Nanobody design against a Geodermatophilaceae thioesterase

Target thioesterase: MPRYRMPVTHRPNRDGSAVTSRHVPYYLALEVASDAWARLLDELGDGLLSTADVAVVHTEFDFRRELFTGELDVDVEVTRVGRSSVAFAVALYQRDLLAGTGETVVAQTDEARLVSVPLSPVQRAMLESLVAA

Starting nanobody: QVQLVESGGGLVQPGGSLRLSCAASGFTLRDYTTYWVRQAPGKGPEWLSHMKKGSGSVKYTDSVKGRFTISRDNAKNTLYLQMNSLKPDDTAVYYCVAGERRGRFREYWGQGTQVTVSS

Computed backbone of the complex, before any changes:
């Protein structure tokens, strides 16, 4: 199960000024979580399955601790492989404390992004090789 | 016309060895990421190994690591799987697959070769 160390920092306010609070809003944590499972897909290699090929069809998160600017450690796991879909479990840690957990399900789409498309046998076999061993 | 043809399967005793070959025609294997995939009766396809296009960087699934070796002969346009220390659980049809990204990921499959490991 891969673990990614990822920075979390504020974006500037709309007027360009800096955010001074050390607290990080939950949507930045979701962004980090999304970047983490996207990185896992990219590591399958050579465009086997790209974020451009999928749409998020389900996501849920439980937030347990306040998050602060700095670094997050993110555990990512493939938990299920469906006909056209992949489910990820994500766990966010900060300073070795569990800050949140979530699940995201993505589905492969056609090039027009209008309908779901079954995973190919190689896509399925590679993804199934990652299911929680 | 893209074609992959596997050969070298057969019946072998536990602990034995086989070398599978996959001859490609209609394209250059070095330009494709290539895979060995097997399918046992009643099971889904299992990824075993792949070799990245170009440099030939390789990876293996844990159950075959140390026993199986993927290789490519660019002059013969042929992919190989050397299988050592074979076990009954290795019984399956073995497929050679070439993958490319053309907008989306595309797969070209051989017909497969049967490997049977039994006493």
């Amino acid at each position: 199960m891969p673990r990614y160390r990822m920075p979390v920092t504020h974006r500037p306010n709309r007027d360009g000024s800096a955010v001074t609070s050390r607290h990080v809003p939950y949507y930045l944590a979701l962004e980090v979580a999304s970047d983490a499972w996207a990185r896992l897909l990219d590591e399958l290699g050579d465009g086997l399955l790209s974020t451009a090929d999928v749409a998020v069809v389900h996501t849920e998160f439980d937030f347990r601790r306040e998050l602060f600017t700095g670094e997050l450690d993110v555990d990512v796991e493939v938990t299920r492989v469906g006909r056209s879909s992949v489910a990820f479990a994500v766990a966010l840690y900060q300073r070795d404390l569990l800050a949140g957990t979530g699940e995201t399900v993505v589905a492969q789409t056609d090039e027009a992004r209008l309908v779901s498309v079954p995973l190919s046998p190689v896509q399925r076999a590679m993804l199934e090789s990652l299911v929680a061993a | 016309q893209v074609q992959l043809v596997e050969s070298g399967g057969g019946l072998v005793q536990p602990g034995g060895s086989l070398r599978l070959s996959c001859a490609a025609s209609g394209f250059t294997l070095r330009d494709y990421t290539t895979y060995w995939v097997r399918q046992a009766p009643g099971k889904g396809p299992e990824w075993l190994s792949h070799m990245k296009k170009g440099s030939g960087s390789v990876k293996y699934t844990d159950s075959v690591k140390g026993r199986f070796t993927i290789s490519r002969d660019n002059a013969k346009n042929t992919l190989y799987l050397q299988m050592n220390s074979l076990k009954p659980d290795d019984t399956a049809v073995y497929y050679c697959v070439a993958g490319e990204r053309r907008g989306r990921f595309r797969e070209y499959w051989g017909q497969g070769t049967q490997v049977t490991v039994s006493s």

The site on the thioesterase comprised the stretch from Glu43 to Asp53, a patch from Gln108 to Glu111, and Ser120 with the helix that follows it, from Pro121 to Ser129. In the starting design, the nanobody's CDR3 and framework met that helix, while CDR1 and CDR3 reached the acidic residues nearby. Nanobody residues are numbered sequentially along the chain, not by an antibody scheme. All structures and binding outcomes here were computed, and none was measured in an experiment.

The first step was Tyr35Arg in CDR1, where the tyrosine lay against target Val122. The sequence containing it was predicted to bind much more loosely than the starting design. The model could no longer place the nanobody reliably, so no new contacts could be read. A flexible, charged side chain is probably a poor substitute for an aromatic ring beside a hydrophobic valine.

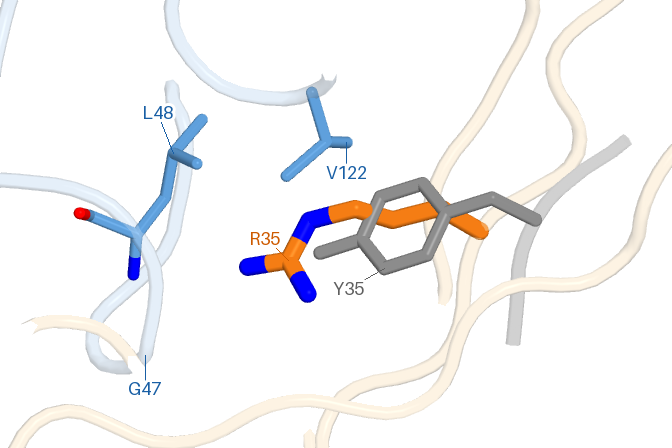
Tyr35Arg near target Gly47, Leu48 and Val122, with the old side chain in gray, the new one in orange and target residues in blue. Here and below, any dashes link polar atoms that lie close in one sampled model; a bond that most other predictions lack is treated as absent in the text.

Next came Arg102Tyr in CDR3, at an arginine that only grazed target Glu111. With it in place, the target was predicted to be engaged worse than by the running best. The tyrosine found no lasting partner, and the nanobody's Arg104 lost its contact with Glu111. Even a peripheral positive charge may help hold the loop near this acidic patch.

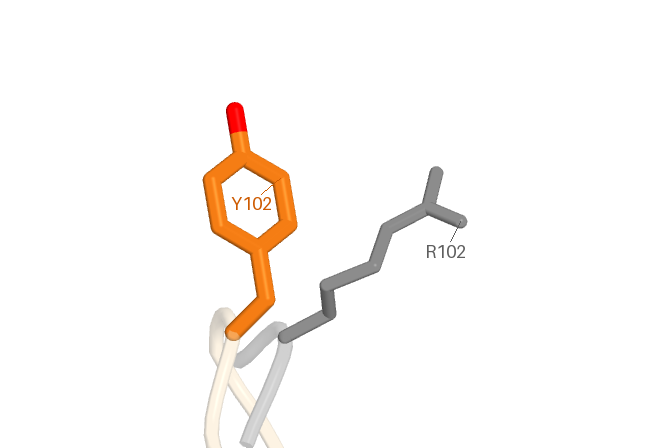
Arg102Tyr, with no target residue close enough to be drawn.

Phe105Leu changed a CDR3 ring that rested on target Leu48 and Val122. The prediction was a probable large impairment. The leucine touched Leu48 and Gln123 but not Val122. Nearby contacts rearranged, and the nanobody's Arg104 lost its salt bridge to target Asp53. The smaller side chain may have let the loop settle in a less favorable position.

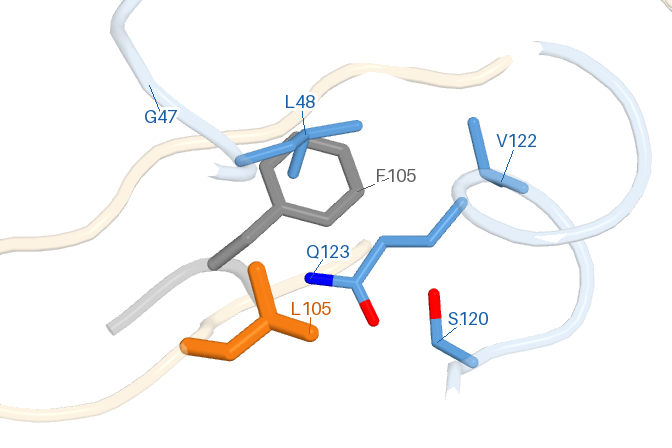
Phe105Leu with target Gly47, Leu48, Ser120, Val122 and Gln123.

Arg104Lys altered a CDR3 arginine that formed a salt bridge with target Asp53, lay along Asp110 and Glu111, and hydrogen-bonded to the backbone of Thr109 and Asp110. This sequence was predicted to bind more loosely. The lysine merely brushed Glu111. Positive charge alone was apparently insufficient, perhaps because arginine's broad guanidinium group can donate hydrogen bonds to partners that lysine cannot reach at once.

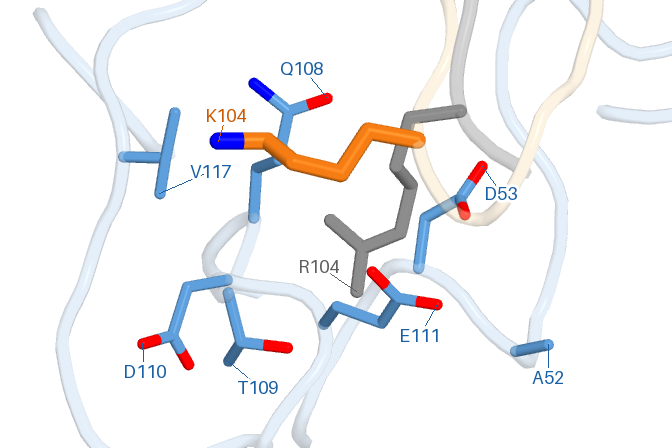
Arg104Lys with target Asp53, Thr109, Asp110 and Glu111.

Arg104His replaced the same link to target Asp53 and the Thr109 loop with a small ring. The modelled engagement was worse than that of the running best. Histidine touched only Asp110, and was probably too short and too weakly charged to make the salt bridge.

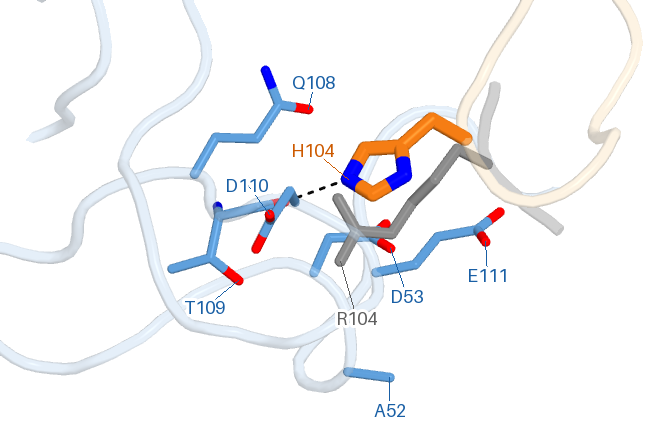
Arg104His with target Asp53, Thr109, Asp110 and Glu111.

Lys52Ala shortened a CDR2 residue that had only marginal contact with target Asp46. It was computed to be a probable improvement and was carried into the running best. The alanine was just as marginal, but the nanobody's His50 now met target Met126, and its Arg104 gained a hydrogen bond to Thr109. The benefit seems to have been indirect, possibly because removing a long side chain let its neighbors settle closer.

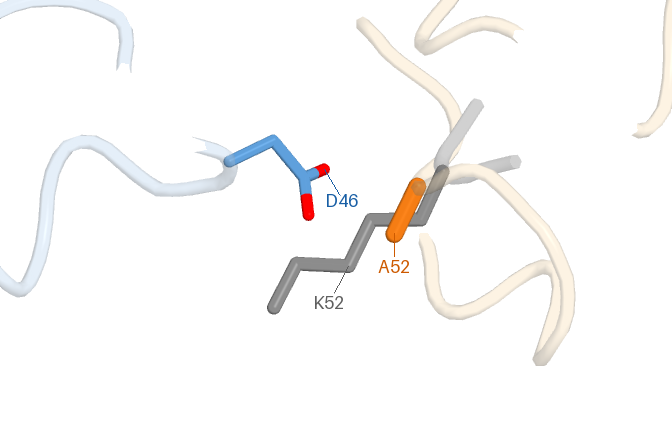
Lys52Ala beside target Asp46.

Val97Pro followed, at the base of CDR3, where the valine touched target Val122. The sequence containing it was predicted to bind more tightly, and it became the running best, now carrying Lys52Ala/Val97Pro. Proline kept the Val122 contact, while the nanobody's Phe105 lost its own. The contacts do not explain the gain, although proline may have stiffened the loop in a suitable shape.

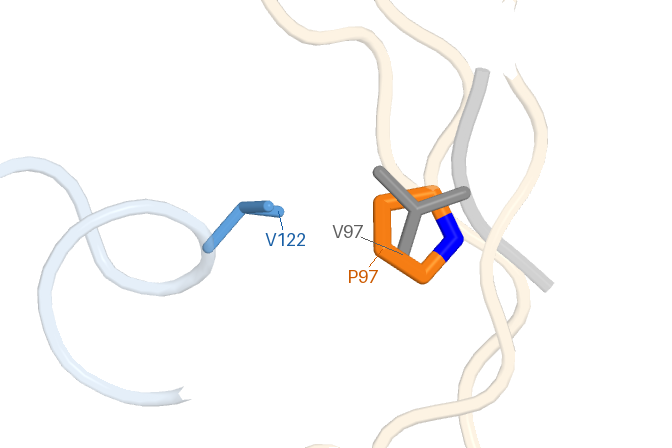
Val97Pro beside target Val122.

Pro97Leu then put a longer side chain in place of the proline against target Val122. The target was predicted to be engaged far worse than by the running best. Leucine still touched Val122, but the nanobody's Trp109 no longer did, and its Arg104 came close to the like charge of target Arg113. The space probably suited compact residues such as valine and proline, with leucine displacing its neighbors.

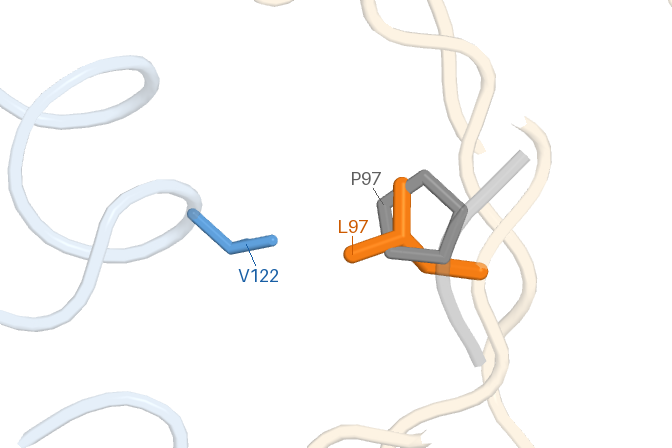
Pro97Leu beside target Val122.

Arg104Glu reversed the charge of the residue bridging target Asp53 and the Thr109 loop. The computed result was a probable large impairment. Glutamate gave up those interactions and only skimmed target Val117, while the nanobody's Thr33 lost its hold on Asp46. New hydrogen bonds elsewhere did not compensate. Repulsion from target Asp53, Asp110 and Glu111 likely added to the cost of removing the arginine.

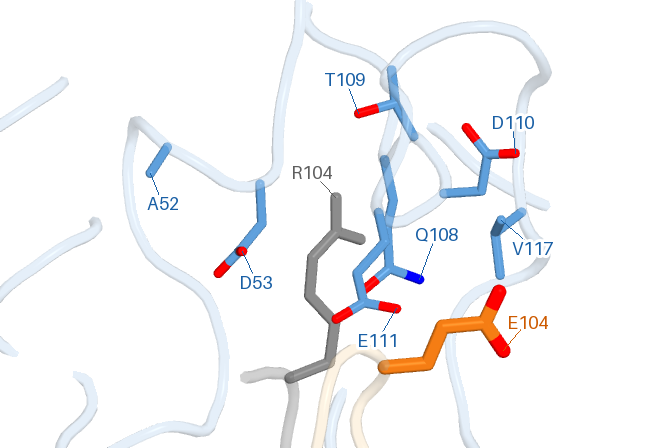
Arg104Glu with target Asp53, Asp110, Glu111 and Val117.

His50Asn changed the CDR2 residue resting against target Met126. This sequence was predicted to bind with about unchanged tightness, and the running best kept its histidine. Asparagine made only a faint contact with Met126, which suggests that close packing from this position contributed little.

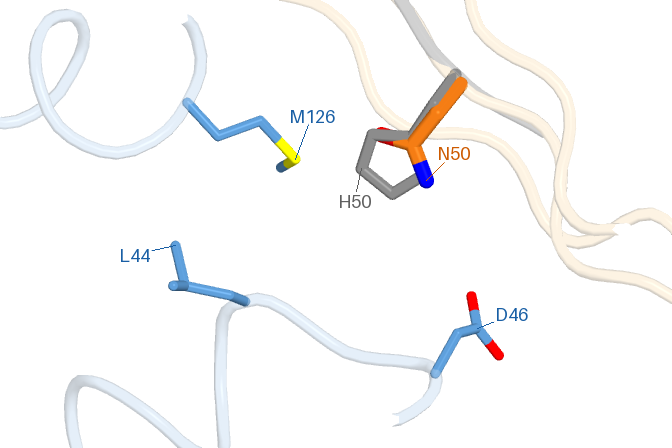
His50Asn with target Leu44, Asp46 and Met126.

Arg104Gly removed the side chain that reached target Asp53, Thr109, Asp110 and Glu111. The modelled engagement was far worse than that of the running best. Glycine made no persistent contact with the target, although the nanobody's Phe105 regained Val122. Besides leaving the acidic patch without a partner, glycine may have made CDR3 too flexible.

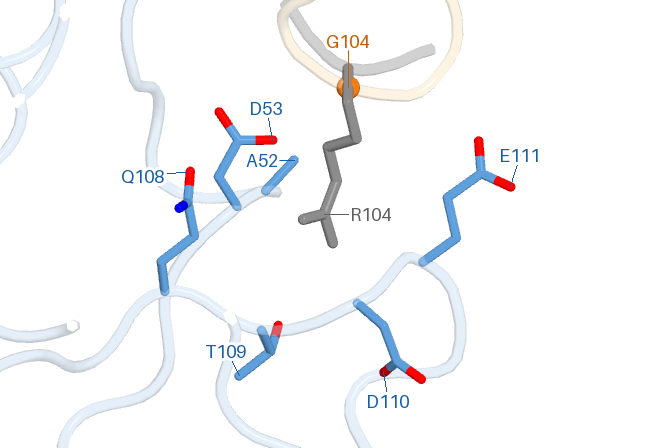
Arg104Gly with target Asp53, Thr109, Asp110 and Glu111.

Arg104Tyr offered a large neutral ring in place of the arginine at the same acidic patch. The prediction was a probable impairment. Tyrosine held no consistent contact, and new hydrogen bonds from the nanobody's Lys59 and Arg101 to the target backbone did not make up for it. Like the other replacements here, it apparently lacked arginine's combination of reach, charge and hydrogen bonding.

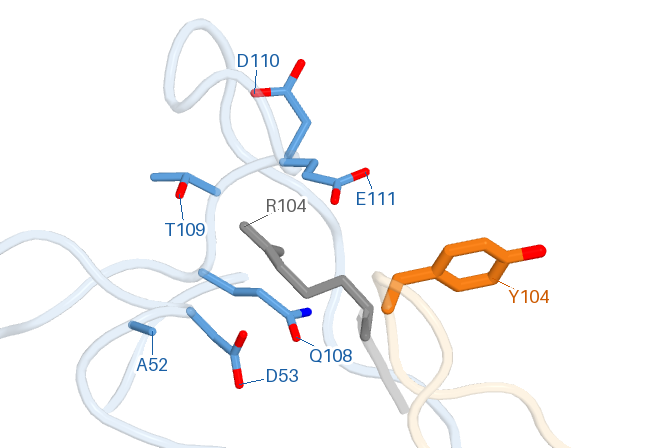
Arg104Tyr with target Asp53, Thr109, Asp110 and Glu111.

Glu107Gln neutralized a CDR3 glutamate that hydrogen-bonded to target Ser120 and lay against Val122. The sequence containing it was predicted to bind much more loosely. Glutamine kept both interactions and added a hydrogen bond to the Val122 backbone, while the nanobody's Arg104 lost a hydrogen bond to Thr109. These contacts hardly account for so large a drop. One possibility is that the charge itself mattered, since these target residues lie at the start of a helix, where exposed backbone NH groups favor a carboxylate.

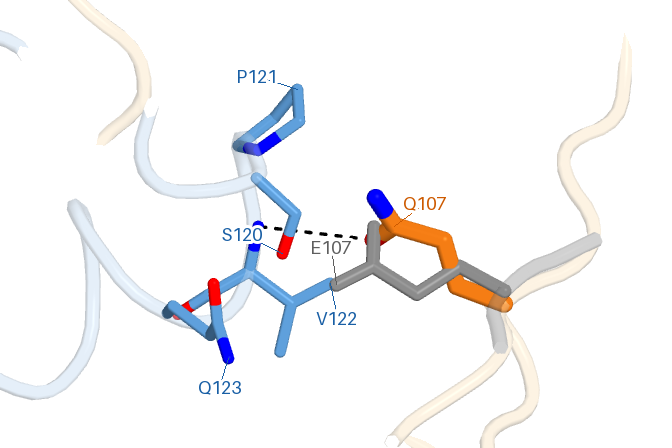
Glu107Gln with target Ser120, Pro121, Val122 and Gln123.

Phe105Trp enlarged the CDR3 ring, which in the running best rested on target Leu48. With it in place, the target was predicted to be engaged better, and the mutation joined the running best. Tryptophan covered Gly47, Leu48 and Gln123, and the backbone of the nanobody's Lys53 gained a hydrogen bond to target Asp46, although Arg104 gave up some hydrogen bonding. The computed order of tryptophan, then phenylalanine, then leucine suggests that a broad aromatic face best fills the space between the target's loop and helix.

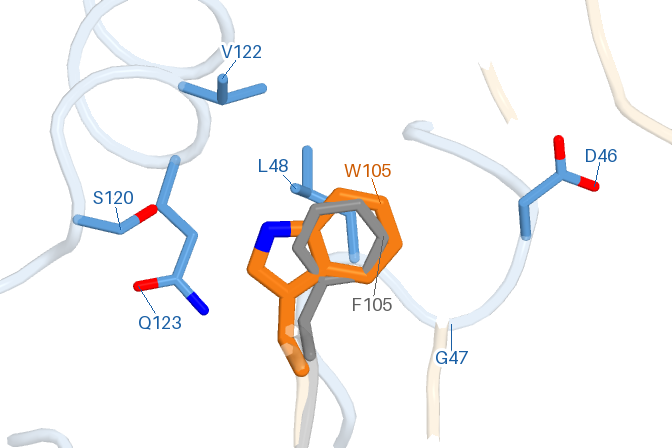
Phe105Trp with target Asp46, Gly47, Leu48, Val122 and Gln123.

Glu107Phe replaced the glutamate, then hydrogen-bonded to target Ser120 and the Val122 backbone, with a nonpolar ring. The computed outcome was a probable large impairment. Phenylalanine lay against Leu48, Ser120 and Val122 but could make neither hydrogen bond. The nanobody's Trp105 gained hydrogen bonds to the target backbone, while Thr33 and Lys53 lost contacts with Asp46. As with glutamine, the missing negative charge at the start of the helix is a plausible cause.

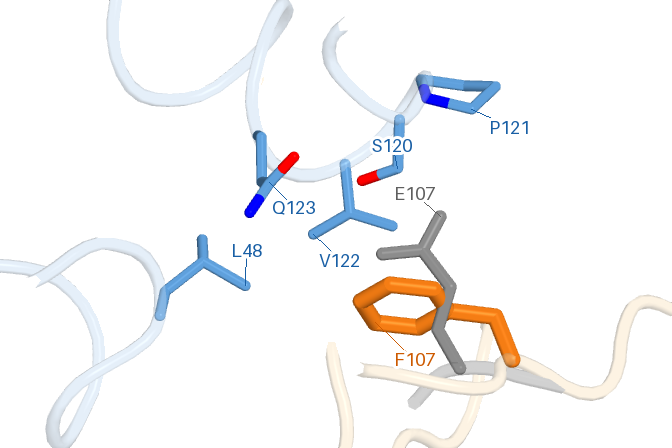
Glu107Phe with target Leu48, Ser120, Pro121, Val122 and Gln123.

Tyr35Trp enlarged the CDR1 ring, which by then touched both target Val122 and Met126. This sequence was predicted to bind more loosely. Tryptophan kept only Val122, the nanobody's His50 also lost Met126, and the hydrogen bond from its Lys53 backbone to target Asp46 disappeared. The position seemed to favor a ring of tyrosine's size, with the bulkier indole pushing CDR2 away.

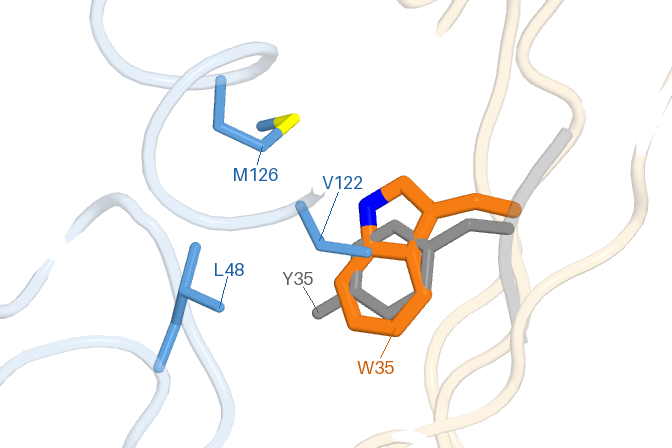
Tyr35Trp with target Leu48, Val122 and Met126.

The best design overall carried Lys52Ala/Val97Pro/Phe105Trp. It was predicted to bind far better than the starting nanobody, and its interface was modelled with confidence.

Final nanobody: QVQLVESGGGLVQPGGSLRLSCAASGFTLRDYTTYWVRQAPGKGPEWLSHMAKGSGSVKYTDSVKGRFTISRDNAKNTLYLQMNSLKPDDTAVYYCPAGERRGRWREYWGQGTQVTVSS

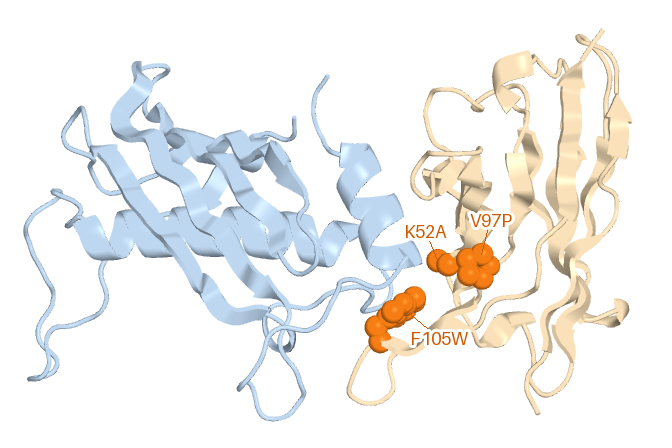
The whole final complex, with the target in pale blue, the nanobody in pale orange and the side chains that differ from the start as orange spheres.

The predictions favored a binder that enclosed the target helix around Val122 with closely fitted side chains: tyrosine at nanobody position 35, a compact proline at 97, and tryptophan at 105 spanning target Gly47, Leu48 and Gln123. The framework's Pro45, Trp47 and Trp109 also covered this helix, and CDR1's Thr33 met target Asp46, but none of them was varied. On the polar side, the predictions favored glutamate at 107 against target Ser120 and the start of the helix, and arginine at 104 for Asp53 and the Thr109 loop, alongside the untested Arg101. Arginine was preferred to tyrosine at 102 and alanine to lysine at 52, while position 50 accepted histidine or asparagine. The changes to avoid, by these predictions, were arginine or extra bulk at 35, leucine at 97 or 105, loss of the negative charge at 107, and every tested replacement of Arg104, especially glutamate or glycine.